Q: The target is a carrier domain-containing protein from Actinomycetes, possibly a single domain of it, with this sequence: MSVTPQDAAATVMPSLDELRGVVAEILDADAADVTDDADFMADLEVDSLMALEVVVVLEKRFGVKFSESELRQVTSLRQAHQLLDRKIPAL

The starting design is a 66-residue minibinder: SLPAARAIRRGWDRFQRIIKLIAGVDDADGEELDVSGLSPETAERALIANRYFIEYVQRKLAKAAK

The predicted pose of the binder on its target:
Amino acid sequence: MSVTPQDAAATVMPSLDELRGVVAEILDADAADVTDDADFMADLEVDSLMALEVVVVLEKRFGVKFSESELRQVTSLRQAHQLLDRKIPAL
Amino acid sequence: SLPAARAIRRGWDRFQRIIKLIAGVDDADGEELDVSGLSPETAERALIANRYFIEYVQRKLAKAAK
């Protein structure tokens, strides 16, 4: 019997700096430009589709799901981090 | 215009990646993609992504039409 998907559930809440690296990679941006409160669309010239990709990648990477309102709520690295914090159980 | 066409193509490629992530399909070769059994939740999420893509295309076309 293969029953071990539970072992993959050891999801760890990333630090803000770890998340910065992931987000910068998705956006093809310099991590130094992805400051905590920089608005993805207004400050980094990220379009809404790129912002959606960021959040969907985070869903897959961290095993979480976001509602449409939550997807549209994420406008900065800090917002993405706060949303993940709400969705990833503490160990 | 050429920049708009490139932007739309990049958006299409990104949209396709998003759909694959939502549907749970890897880039791995070899397994047949079967999307016929998408759950209602997964289908709803794909429709959300489709709406984002349409808005993206509309924005790029409006910018180019000036």

How does it sit on the target?

A: It uses two helices. On the first, R14, I18 and L21 lie along a target surface running from L49 to K60, with R14 and R17 forming salt bridges to target E53. On the second, Y52, F53 and Y56 gather around target L49 and L52, while R45, R51 and E55 pair with target E59, E68 and R72, respectively. All structures and binding effects here are computed rather than measured.

Q: With that as the parent, what comes of G to S at position 11 plus L to K at position 21?

A: Predicted affinity is much lower. In the parent, G11 only grazes target L49, while L21 rests against target V56, V57 and K60. The variant has no reliable pose. Lysine probably suits those valines and the nearby positive charge poorly, though the serine may contribute.

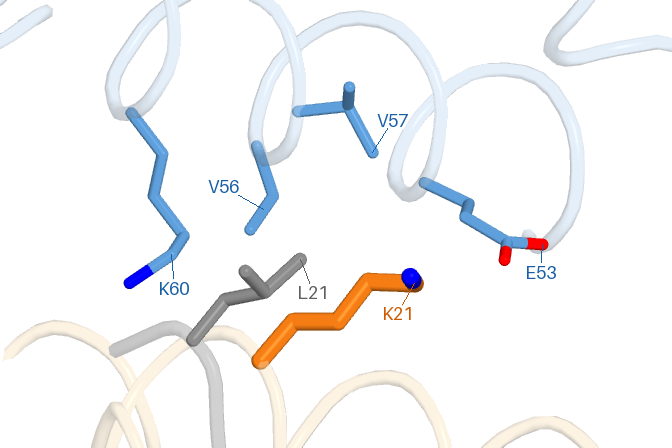
L to K at binder position 21, with the old side chain gray, the new one orange, and target E53, V56, V57 and K60 blue. In every panel, a dashed line is a polar contact in that particular model; the text follows the consensus of the predictions, so the two can differ.

Q: What about R to K at position 14 with F to S at position 15?

A: Predicted affinity is essentially unchanged, and the parent stays. Like arginine, K14 lies against target L49 and M50, but its salt bridge moves from target E53 to D47. Binder position 15 just brushes target L49 either way, suggesting that its ring adds little.

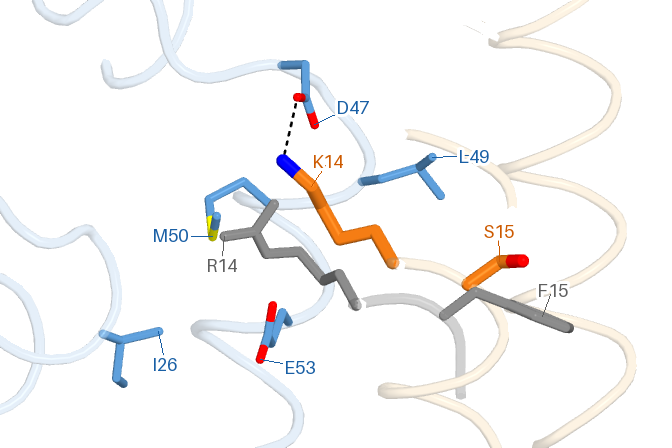
R to K at binder position 14 and F to S at 15, near target D47, L49, M50 and E53.

Q: And R to K at position 14 with R to M at position 51?

A: This variant scores below the parent. Here K14 keeps the arginine's contacts, including the bridge to target E53. M51 loses the bridge to target E68 and finds no lasting replacement, making it the likelier cause.

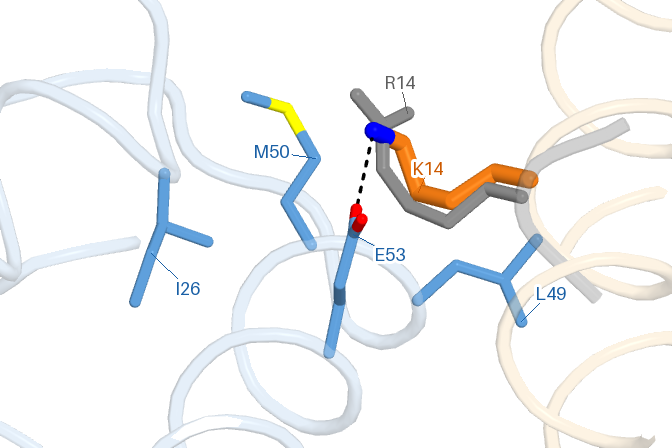
R to K at binder position 14, beside target I26, L49, M50 and E53.

Q: How does F to T at position 53 fare?

A: It is predicted to weaken binding greatly. Binder F53 leans on target L49, and with threonine the binder cannot be placed with confidence. A small polar side chain probably cannot cover that leucine as the ring does.

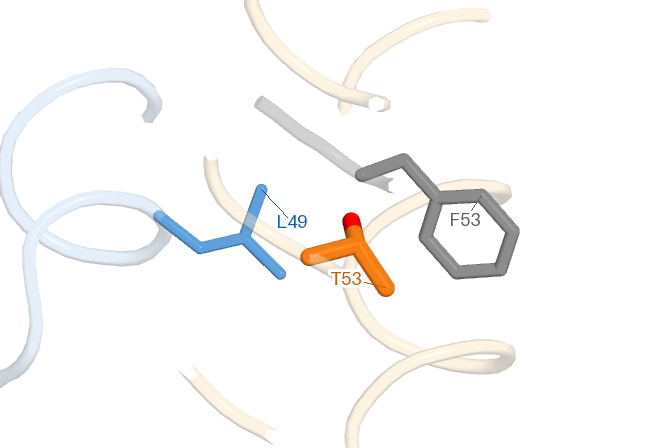
F to T at binder position 53, next to target L49.

Q: What does I to L at position 18 do?

A: It is computed to be unfavorable. I18 touches target L49, L52 and E53; leucine trades L49 for V56, and binder R14 also loses hold of target L49. The side chains are equal in size, so the placement of the branch seems to matter.

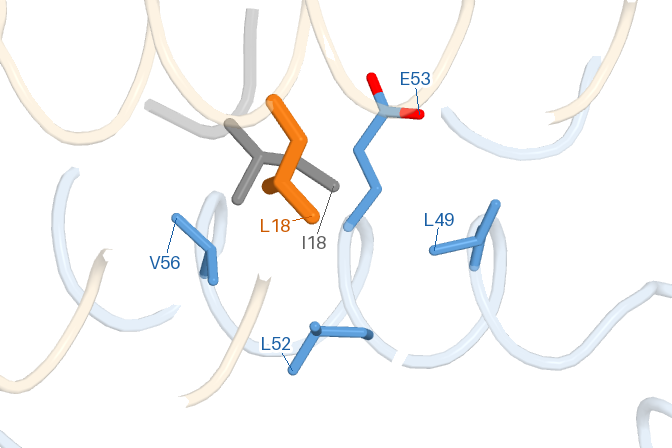
I to L at binder position 18, among target L49, L52, E53 and V56.

Q: Suppose the substitutions are R to L at both positions 14 and 51?

A: Predicted affinity is lower. L14 still meets target L49, M50 and E53 but cannot form a salt bridge, and L51 no longer reaches target E68. Either lost charge pair could be responsible.

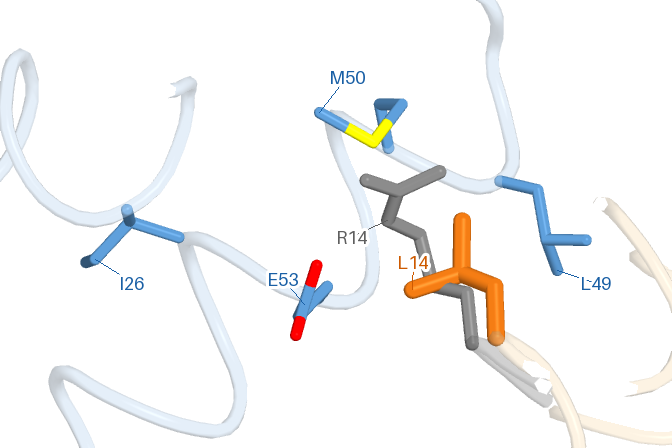
R to L at binder position 14, beside target I26, L49, M50 and E53.

Q: And R to T at position 14?

A: Predicted affinity is higher, and this variant becomes the parent. T14 keeps the contacts with target L49, M50 and E53 without the salt bridge, so that bridge appears dispensable. A short side chain may settle there with less loss of freedom than a flexible arginine.

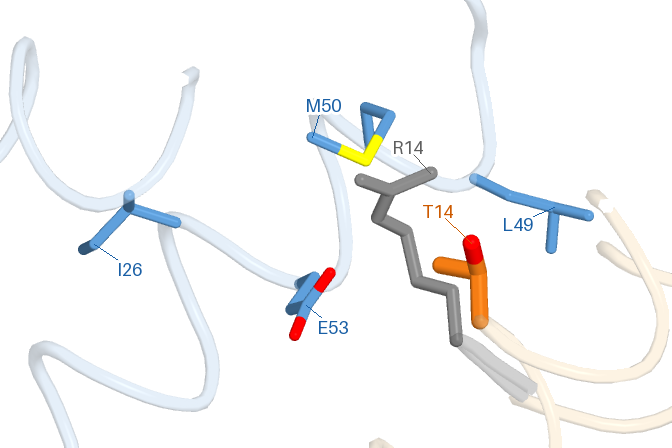
R to T at binder position 14, beside target I26, L49, M50 and E53.

Q: What happens with R to D at position 45 and Y to F at position 52?

A: The pair is computed to be strongly unfavorable, leaving no dependable pose. In the parent, R45 pairs with target E59 and hydrogen bonds to the backbone of target F66, while Y52 rests on target L52 and R72. Aspartate could repel that glutamate, and phenylalanine lacks the hydroxyl, but their effects cannot be separated.

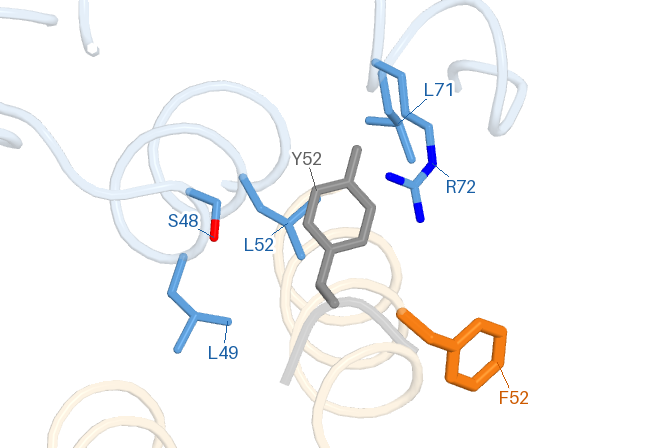
Y to F at binder position 52, overlaid on the parent's pose near target S48, L49, L52, L71 and R72.

Q: How about I to E at position 18 with Y to F at position 56?

A: The variant scores far below the parent, and its placement is uncertain. Parent I18 sits against target L52 and E53, and Y56 against target D47 and L49. A glutamate pressed between a leucine and another acid is a plausible problem, although the missing hydroxyl may also count.

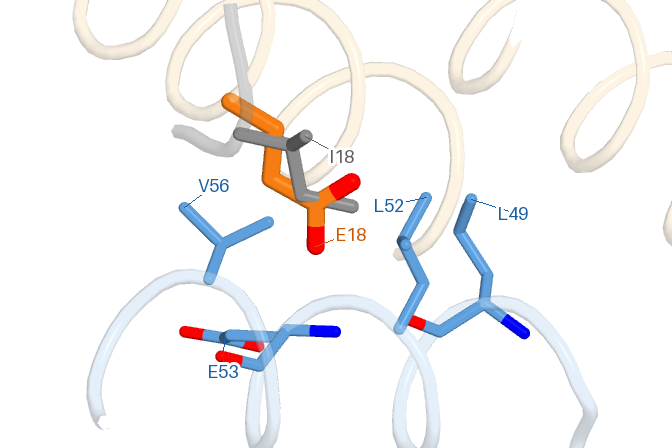
I to E at binder position 18, among target L49, L52, E53 and V56.

Q: What of R to S at position 45?

A: In this parent, predicted affinity is much lower. No trustworthy pose emerges, but serine is uncharged and presumably too short to keep the arginine's links to target E59 and F66.

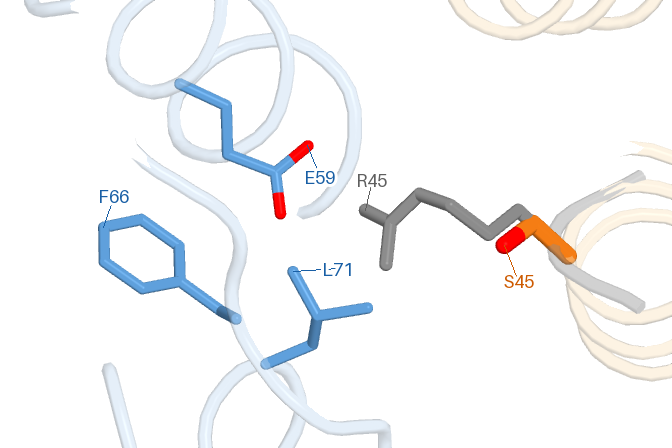
R to S at binder position 45, overlaid on the parent's pose near target E59, F66 and L71.

Q: And T to I at position 14 together with E to Y at position 55?

A: They are predicted to weaken binding sharply, with no clear docking arrangement. Isoleucine adds bulk where T14 meets target L49, M50 and E53, and tyrosine removes the charge that pairs E55 with target R72. Either or both might explain it.

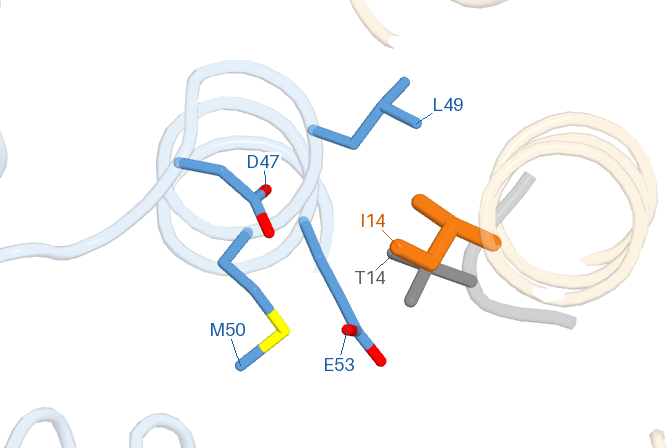
T to I at binder position 14, overlaid on the parent's pose near target D47, L49, M50 and E53.

Q: What follows from I to H at position 48?

A: Predicted affinity is far lower. Binder I48 lies against target E68, and the variant's contacts cannot be read reliably. Glutamate has a nonpolar stem, which isoleucine may fit better than a flat, polar ring does.

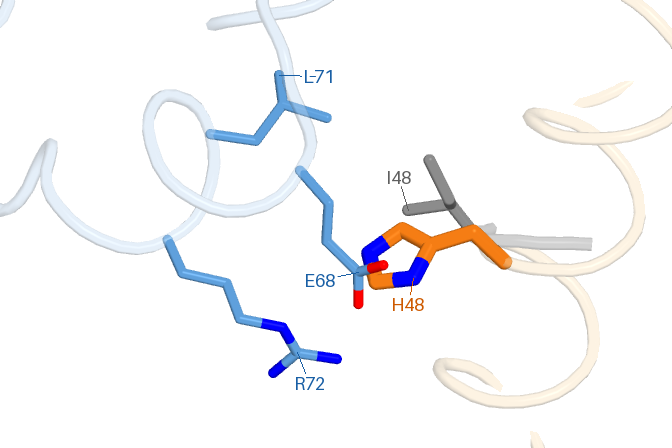
I to H at binder position 48, overlaid on the parent's pose near target E68, L71 and R72.

Q: How does A to L at position 49 compare?

A: It scores far below the parent. Binder A49 hardly reaches target L52, whereas leucine presses against it, and binder Y52 gains a hydrogen bond to target R72. These added contacts do not explain the result; crowding is one possibility.

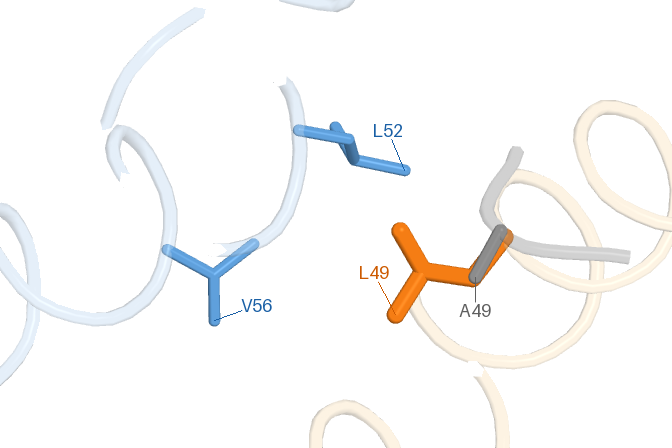
A to L at binder position 49, facing target L52 and V56.

Q: What about I to W at position 18 with R to M at position 45?

A: This is computed to be highly unfavorable, and no convincing pose results. Tryptophan may be too large for the place I18 fills by target L52 and E53, while methionine cannot reproduce the salt bridge to target E59. Neither effect is isolated.

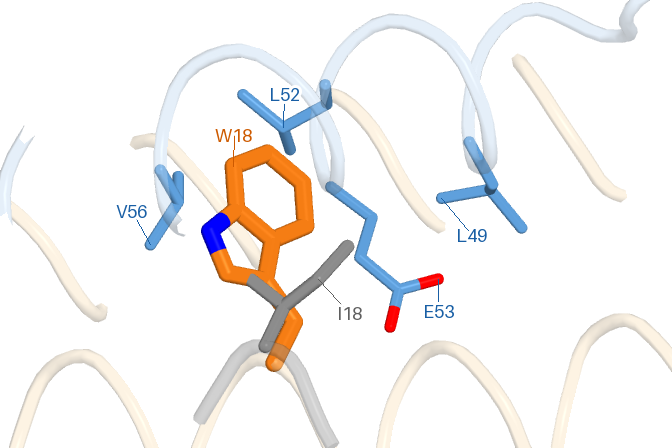
I to W at binder position 18, overlaid on the parent's pose near target L49, L52, E53 and V56.

Q: And D to L at position 27?

A: It is predicted to strengthen binding, and joins T14 in the parent. This loop position has no steady contact with the target before or after. Elsewhere, binder Y52 shifts from target R72 to L49, binder Y56 reaches target M50, and binder R59 pairs with target D47, while binder E55 loses its bridge to target R72. The benefit seems indirect, perhaps through how the helices settle.

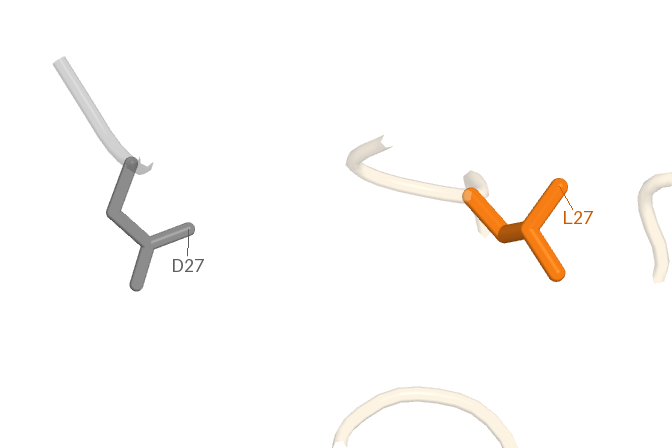
D to L at binder position 27, with the old binder overlaid on the new pose and no target residue near enough to draw.

Q: What does L to I at position 21 do?

A: It scores about level with the parent, so L21 stays. Isoleucine still touches target V56 and K60, but loses target V57 and the backbone hydrogen bond to target K60. Nonpolar coverage may matter more here than those details.

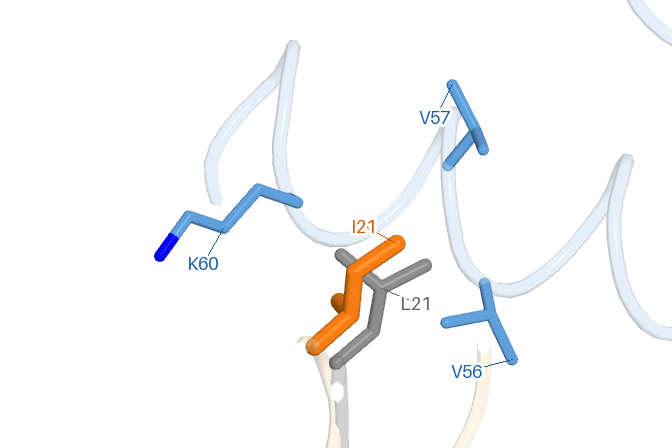
L to I at binder position 21, against target V56, V57 and K60.

Q: And R to S at position 45 with K to Q at position 60?

A: The pair is computed to be favorable and is carried forward. S45 exchanges the salt bridge with target E59 for a hydrogen bond to target K65. Binder K60 only skims target D47, and Q60 makes no lasting contact. Binder Y52 and E55 regain target R72, while Y52 leaves target L49, Y56 leaves target M50, and binder E41 loses its bridge to target K65. Since the same serine is strongly unfavorable in the earlier parent, its effect seems to depend on L27, Q60 or both.

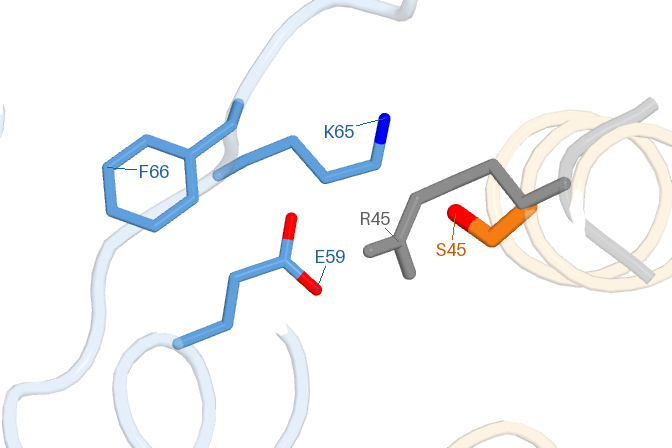
R to S at binder position 45, near target E59, K65 and F66.

Q: Which design is best overall?

A: That last variant, which has a confidently modelled interface and much higher predicted affinity than the start. It carries R to T at position 14, D to L at 27, R to S at 45 and K to Q at 60.

Its sequence is: SLPAARAIRRGWDTFQRIIKLIAGVDLADGEELDVSGLSPETAESALIANRYFIEYVQRQLAKAAK

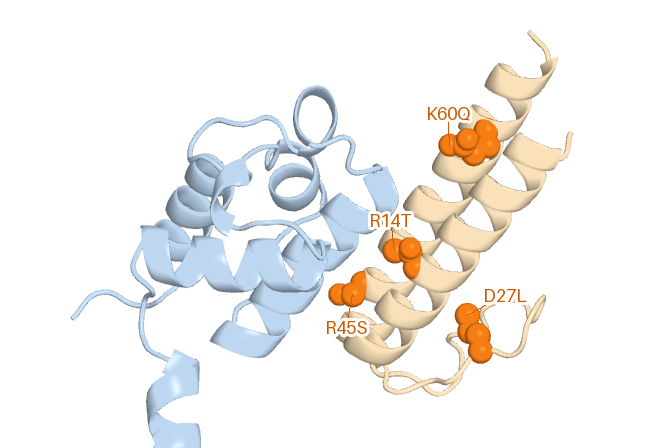
The final complex, with the target pale blue, the binder pale orange and side chains that differ from the start as orange spheres.

Q: So what does this target want from a binder?

A: The predictions favor closely fitted nonpolar side chains over target L49, L52 and V56: isoleucine at binder position 18, leucine or isoleucine at 21, and phenylalanine at 53. Compact threonine suits position 14. Binder Y52 and Y56 extend that surface, though no variant isolates their roles, and I48 rests on target E68. Around the edge, the best design keeps complementary charges, with binder R17, R51 and E55 facing target E53, E68 and R72.

The predictions argue against leucine at binder position 18 or 49, histidine at 48 and threonine at 53. Less directly, paired substitutions caution against charge at 18 or 21 and against losing the arginine at 51. Serine at 45 is favored only alongside L27 and Q60, so a substitution is best judged in the design that will carry it, including residues that lie away from the target.